User: The target is the Type I secretion C-terminal target domain (VC_A0849 subclass) from Achromobacter: MLVGENDSTLTKYLDFRKEGYNTVIDVNTQGKLGTQGADQKIVLENVDLTHDAYGQFMNNQAIINDLLQKGKLNVDHG

The starting minibinder is: EDVEIRVTPRKIGGNEWEFTMYVYIDGEKKFTVTMYVTLNDDDDDDDDGNVKIRVYIEDPEYISPNIRFLINIVIFIAPAIAKKLNAQ

The predicted pose of the binder on its target:
Amino acid sequence: MLVGENDSTLTKYLDFRKEGYNTVIDVNTQGKLGTQGADQKIVLENVDLTHDAYGQFMNNQAIINDLLQKGKLNVDHG
Amino acid sequence: EDVEIRVTPRKIGGNEWEFTMYVYIDGEKKFTVTMYVTLNDDDDDDDDGNVKIRVYIEDPEYISPNIRFLINIVIFIAPAIAKKLNAQ
């Protein structure tokens, strides 16, 4: 699905924002988030991905970088 | 169609997290995906490859491409989420 790309490419598919106690992921399944907006949504309940362990704000790029580092994510090409 | 997945992580052991994914299509819950993430990381030097994932999809004969894409995103990020939650 997402193949071998660095963090700058994933921002075309995913945008993370806090909504209450939740993190909402706005998704564009075709990688056109910036031009077409989100077409799908994922809500992570009681999860805050927008702040680090010290409570500091993380922008979308930083969130993606952190997820890649912590997860050693395998990007599938589907 | 308008697809939303709501994910609820739940700690079920010292190093194990359950992610329950409720899949909604046009505002109606259609099915559930349950994922278990087991962390085995007592060691800061090598976090790589110490995560076990099991995925259980309870019902649908067919999962649309958009739904599959979203489920794969959750699977893709769940280990990192579990590690962040476990560090709190």

Model: All structures and binding effects here are computed predictions, not experimental findings.

User: What does D48→I + L70→K + N72→D + A80→E do to the binder?

Model: Binder L70 rests against target V27, Q40 and I42, A80 meets target L67 and K70, N72 grazes target M1, and D48 has no stable partner. The variant is predicted to be damaging. The new lysine loses target V27, while E80 forms a salt bridge with target K70 but approaches the negative D66. Charge on a hydrophobic patch may contribute, though no change is isolated.

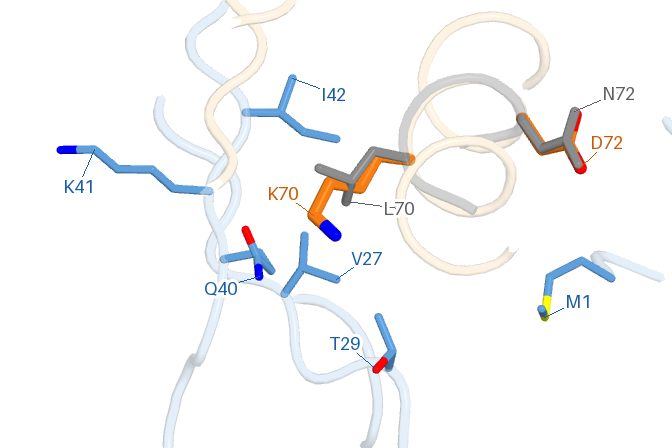
L70→K + N72→D near target M1, V27 and I42, with old side chains gray, new ones orange and target residues blue. Each close-up shows one of several predicted models, with close polar atoms joined by dashes; some don't hold up in repeat predictions, and the text doesn't count them.

User: What about V7→R + F69→Q + I73→L + I77→V?

Model: Binder V7 contacts target L44, F69 covers target M1, Y13, V27 and T29, I73 meets target L14, V27 and I42, and I77 touches target L67. This is predicted to be severely damaging. No reliable bound arrangement emerges, perhaps because several hydrophobic contacts are disturbed together.

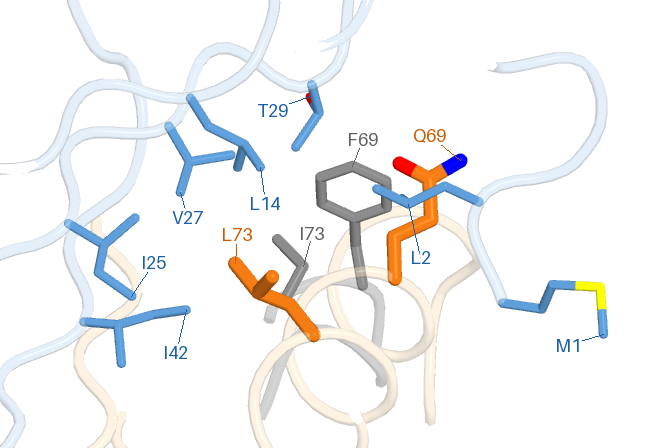
F69→Q + I73→L near target L14, V27 and I42.

User: And E1→F + R68→K + F69→V + L70→W?

Model: Binder F69 and L70 share target V27, E1 brushes target Q40, and R68 has no lasting contact. The combination is predicted to be damaging. V69 only grazes target T29, W70 keeps just target Q40, and binder I73 loses its packing. The redistributed bulk probably unseats the helix.

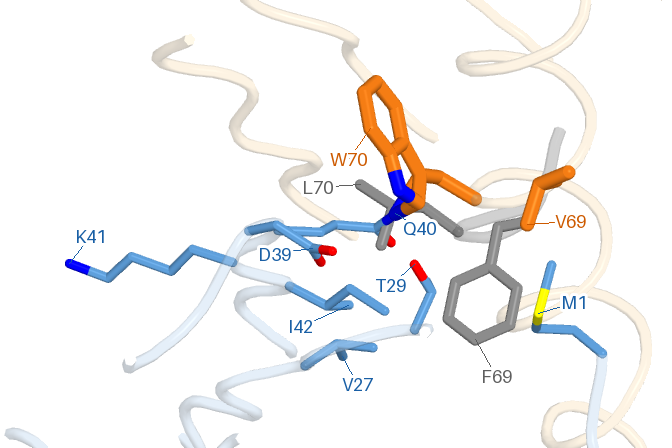
L70→W + F69→V near target V27, T29 and Q40.

User: How does D2→T + G49→V + V74→I + A80→V fare?

Model: Binder V74 touches target I42 and A80 meets target L67 and K70, while D2 and G49 lack steady partners. Predicted to be advantageous, this variant becomes the template for further changes. I74 and V80 keep those partners, and T2 and V49 make glancing contacts. Binder F76 gains target L67, and I77 gains target L44. Slightly larger hydrophobic side chains may seat the helix better, but no single change can take the credit.

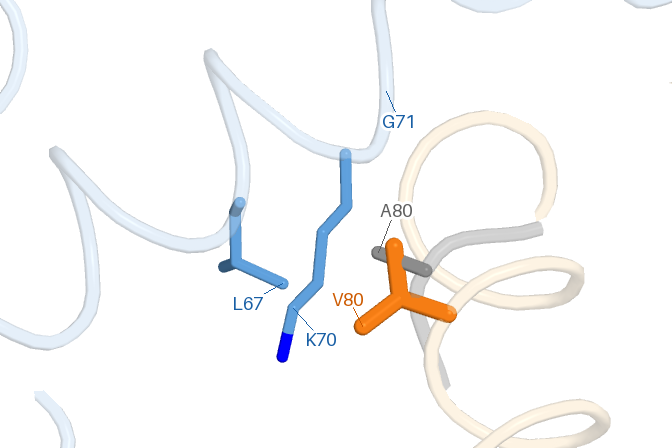
A80→V beside target L67, K70 and G71.

User: What happens with R6→S + L70→F?

Model: Binder R6 lies against target V43 and forms a salt bridge with E45; L70 contacts target V27, Q40 and I42. The pair is predicted to be strongly damaging. S6 hydrogen-bonds to target E45 instead. F70 adds target T29, but binder N66, F69 and I73 lose contacts, suggesting that the ring displaces its neighbours.

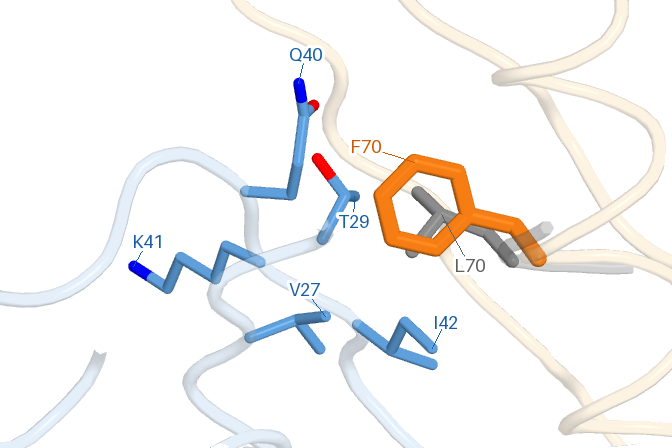
L70→F among target V27, T29, Q40 and I42.

User: And R6→Y + P9→A + I53→V + F69→W?

Model: Binder R6 engages target V43 and E45, P9 meets target V47, F69 covers target L2, Y13, V27 and T29, and I53 has no regular partner. These changes are predicted to be tolerated, without gain, so the template stays. Y6 loses the salt bridge and A9 loses target V47, while W69 keeps most of the ring contacts. The salt bridge appears dispensable here.

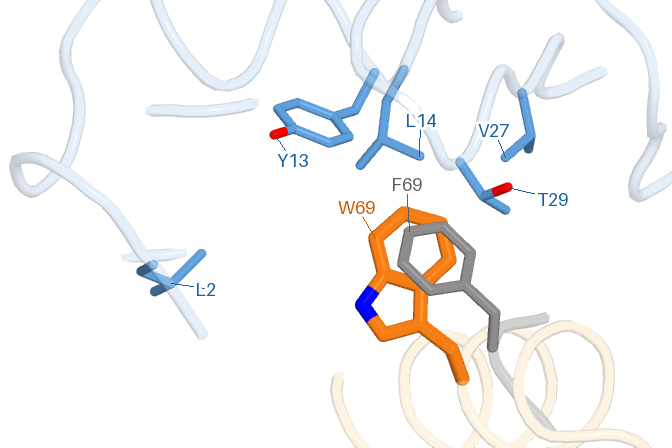
F69→W near target Y13, V27 and T29.

User: What of V3→A + L70→Y?

Model: Binder V3 hydrogen-bonds through its backbone to target Q40 and K41, and L70 meets target V27, Q40 and I42. The prediction is a severely damaging effect. A3 retains only the bond to K41, and Y70 trades target I42 for T29. An aromatic ring may fit poorly here, although the smaller A3 could also matter.

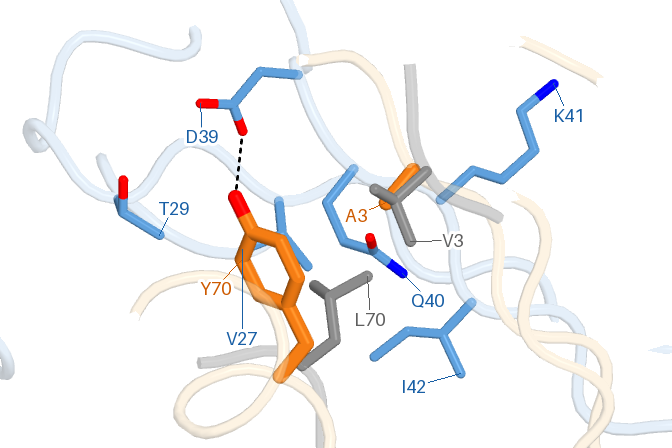
L70→Y + V3→A near target V27, Q40 and I42.

User: How about I53→T + K83→F?

Model: Neither binder residue steadily touches the target in the template. The variant is predicted to be tolerated but no better, and is not kept. The replacements also lack stable contacts, which likely explains the neutrality.

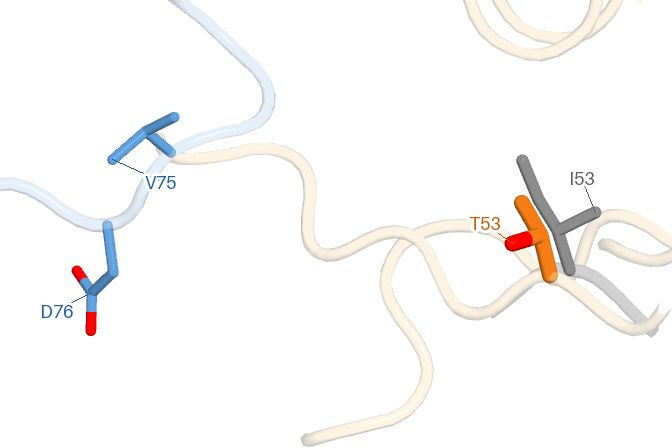
I53→T with target V75 and D76.

User: What does D48→P + V51→A do?

Model: Both binder residues only skim target N74. This pair is predicted to be advantageous and becomes the template. P48 nestles against target K70 and K72, while A51 still skims N74. Binder D47 now rests on target Q69, and V49 forms a backbone hydrogen bond with target K70. Proline may shape the loop, and alanine may give it room.

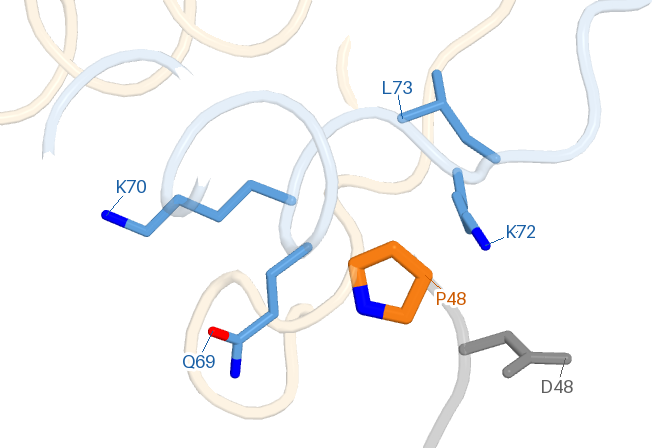
D48→P near target Q69, K70 and K72, with the old binder laid onto the new pose.

User: And E4→D + V7→F?

Model: Binder E4 lies across target K41 and V43; V7 touches target L44 and pairs with the backbone of V43 and E45. The result is predicted to be heavily damaging. D4 hardly reaches K41. F7 keeps the valine's contacts, but binder I73 loses target V27 and I42, so the ring may crowd the helix.

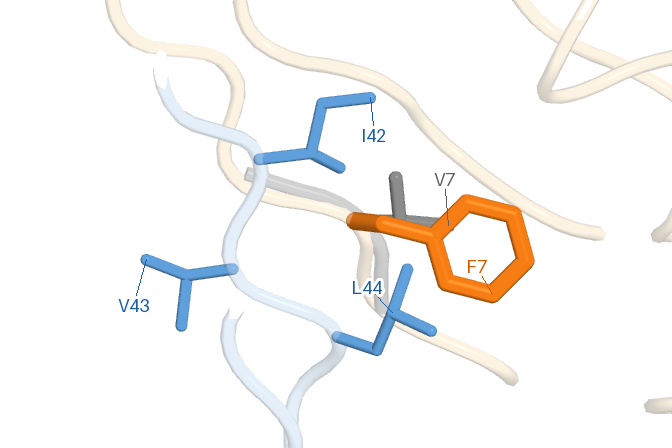
V7→F beside target I42, V43 and L44.

User: What about V3→T + D47→G + P48→I + I73→Y?

Model: Binder V3 bonds to target Q40 and K41, D47 and P48 engage target Q69, K70 and K72, and I73 meets target L14, V27 and I42. This variant is predicted to be very damaging. T3 loses the Q40 bond, the loop replacements make only light contact, and Y73 retains just L14. Tyrosine may be too large, with the loosened loop adding to the cost.

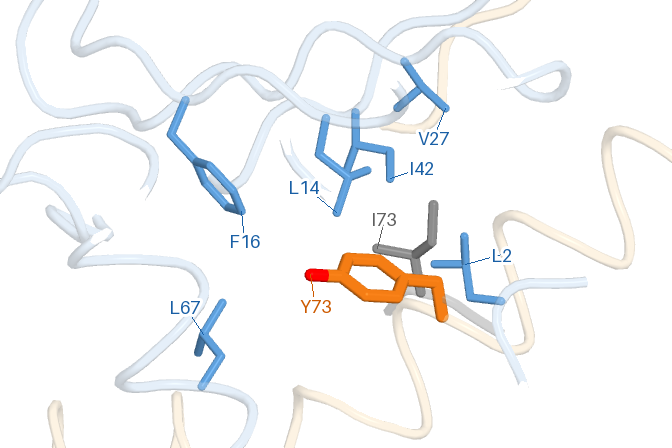
I73→Y among target L14, V27 and I42.

User: How does V7→T + P48→V + V49→G + I67→V compare?

Model: Binder V7 contacts target V43, L44 and E45, P48 and V49 hold target K70, and I67 has no steady partner. The set is predicted to be tolerated, leaving the template unchanged. T7 preserves the strand contacts, probably because it resembles valine in shape, and V48 takes over the backbone bond to target K70.

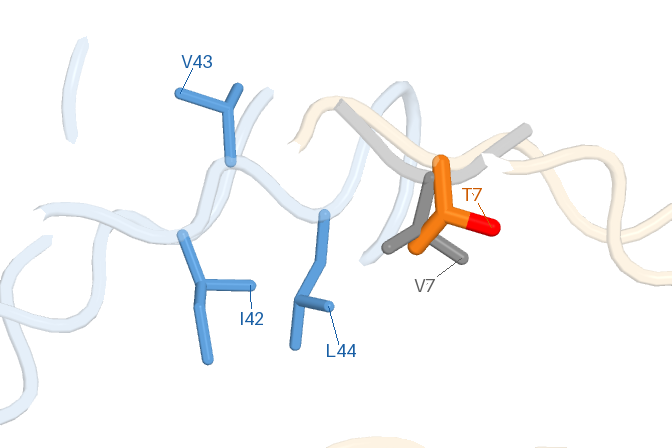
V7→T beside target I42, V43 and L44.

User: And E4→W + F69→P + I73→L + F76→W?

Model: Binder E4 meets target K41 and V43, F69 and I73 surround target V27, and F76 touches target L2, L67, L68 and G71. Together the changes are predicted to be damaging. W4 keeps its partners and W76 shifts toward target K72 and L73, but P69 disengages and binder L73 retains only target L14. Proline removes the ring and may also distort the helix.

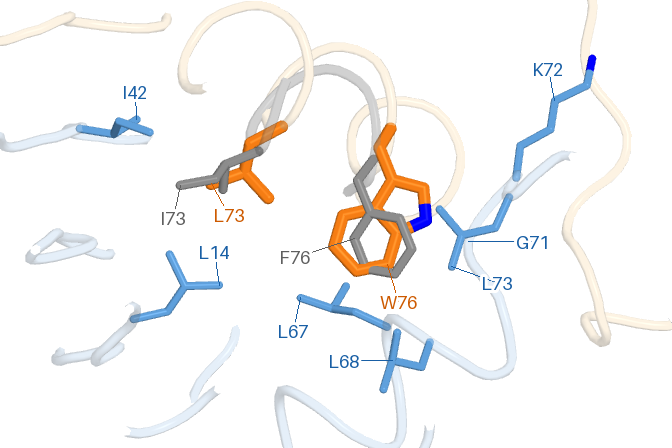
F76→W + I73→L near target L14, L67 and L68.

User: What comes of R6→Y + F69→W + I73→E + P79→Q?

Model: Binder R6 pairs with target E45, F69 covers target Y13, V27 and T29, I73 meets target L14, V27 and I42, and P79 lacks a stable partner. The effect is predicted to be severely damaging. Y6 loses the salt bridge, W69 shifts toward target M1, and E73 leaves the hydrophobic patch. Since Y6 and W69 are tolerated in an earlier variant, the charge at 73 is the likeliest cause, though Q79 may contribute.

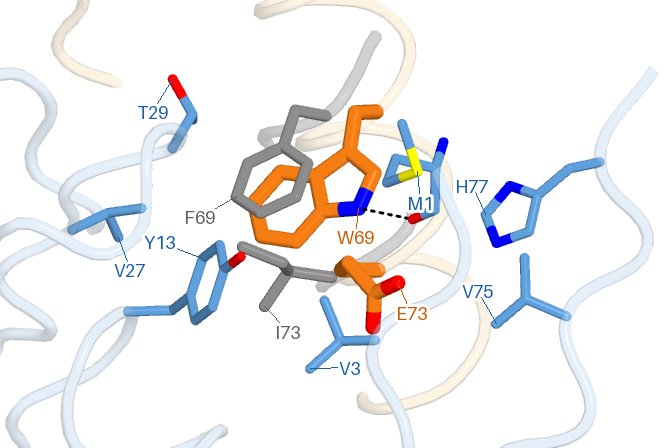
F69→W + I73→E near target M1, Y13, T29 and H77.

User: What about T2→Q + T8→N?

Model: Binder T2 brushes target D39 and Q40, and T8 hydrogen-bonds to target E45. This is predicted to be tolerated, with no improvement to carry forward. Both replacements reproduce those contacts, suggesting some freedom among polar side chains.

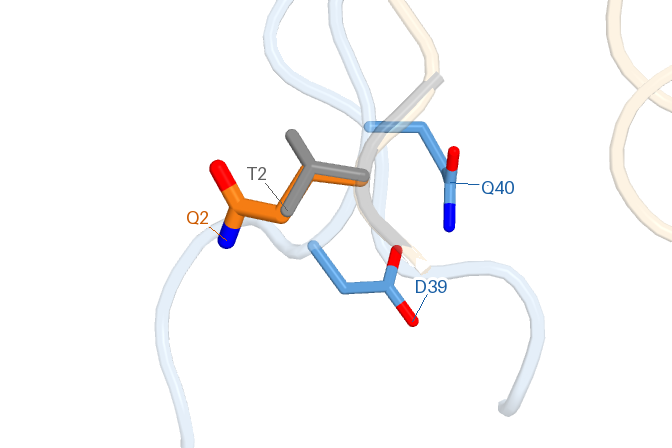
T2→Q beside target D39 and Q40.

User: And E1→F + A51→L?

Model: Binder E1 lightly touches target Q40, as A51 does target N74. The pair is predicted to be damaging. F1 gains target K41, but the binder loop loses its packing against target Q69 and its backbone bond to K70. A larger residue at 51 plausibly disturbs that loop.

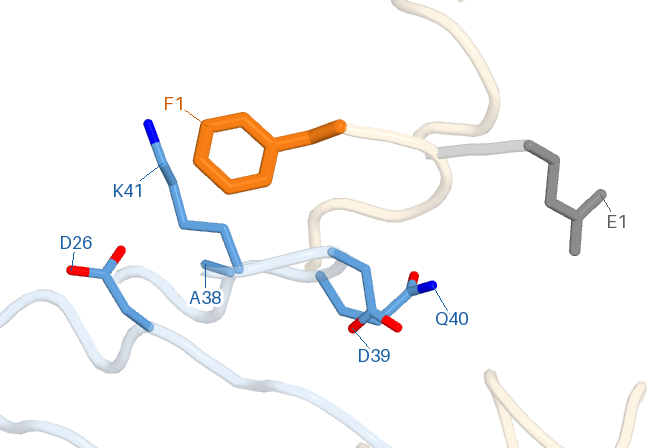
E1→F near target Q40 and K41, with the old binder laid onto the new pose.

User: How does D47→T + I73→V fare?

Model: Binder D47 hydrogen-bonds to target Q69, and I73 sits against target L14, V27 and I42. Predicted to be tolerated, the variant roughly matches the template without replacing it. T47 touches Q69 without the bond, and V73 meets target L2, L14 and I42. Valine probably suits because it shares isoleucine's hydrophobic, beta-branched character.

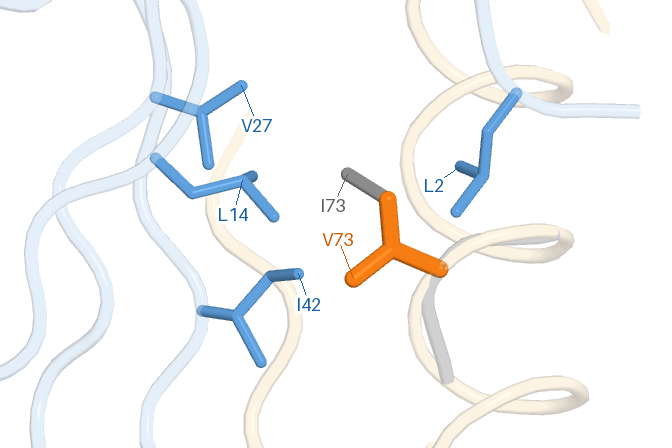
I73→V among target L2, L14, V27 and I42.

User: What does I5→M + D47→T + K84→Y + L85→M do?

Model: Binder I5 pairs with the backbone of target K41 and V43, D47 bonds to target Q69, K84 bonds to the backbone of target H51, and L85 grazes target N46 and V47. The variant is predicted to be damaging. M5 and M85 keep the old contacts, but T47 and Y84 lose their bonds, and binder I81 loses target L44. The helix end may shift, though the contacts single out no cause.

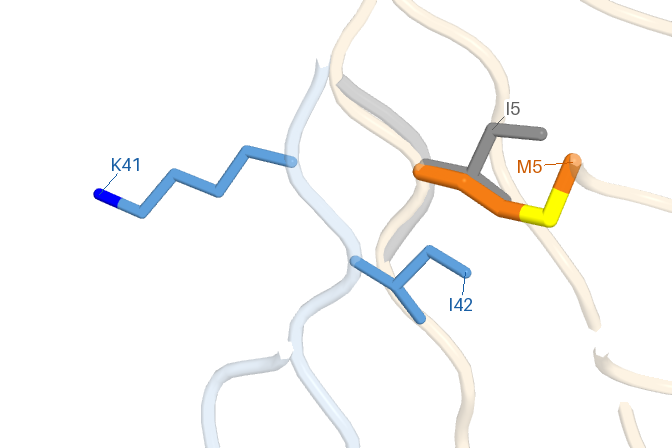
I5→M beside target K41 and I42.

User: Which design is best overall, and what does this target want?

Model: The best predicted design carries D2→T + D48→P + G49→V + V51→A + V74→I + A80→V: ETVEIRVTPRKIGGNEWEFTMYVYIDGEKKFTVTMYVTLNDDDDDDDPVNAKIRVYIEDPEYISPNIRFLINIIIFIAPVIAKKLNAQ

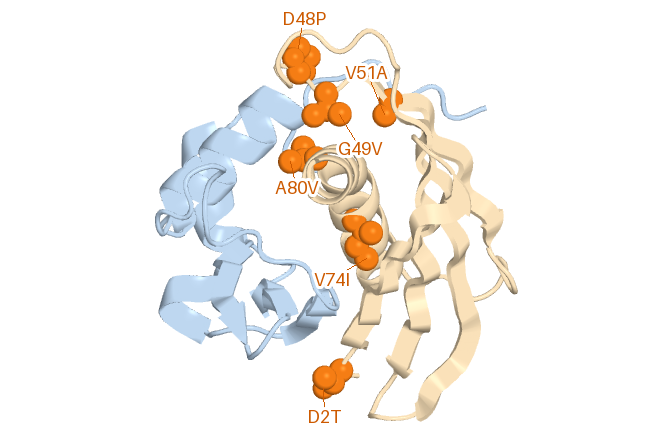
The final complex, with the target pale blue, the binder pale orange and side chains that differ from the start as orange spheres.

The predictions favor a binder strand whose positions 3, 5 and 7 pair with the backbone of target K41, V43 and E45. Position 7 suits compact valine or threonine, whereas variants with phenylalanine or arginine there fare badly.

Alongside it, they favor a closely fitted hydrophobic helix face. That means an aromatic ring at binder 69 over target Y13, leucine at 70 against target V27 and I42, and isoleucine or valine at 73 against target L14 and I42. Binder I74, F76, I77, V80 and I81 extend this face across target I42, L44, L49 and L67. The binder loop at 47–49 does best with a backbone bond to target K70 and a small residue nearby at binder 51.

The predictions argue against charged or aromatic residues at binder 70 and 73, leucine at 73, and losing the ring at 69. Because every variant combines changes, these preferences remain inferences.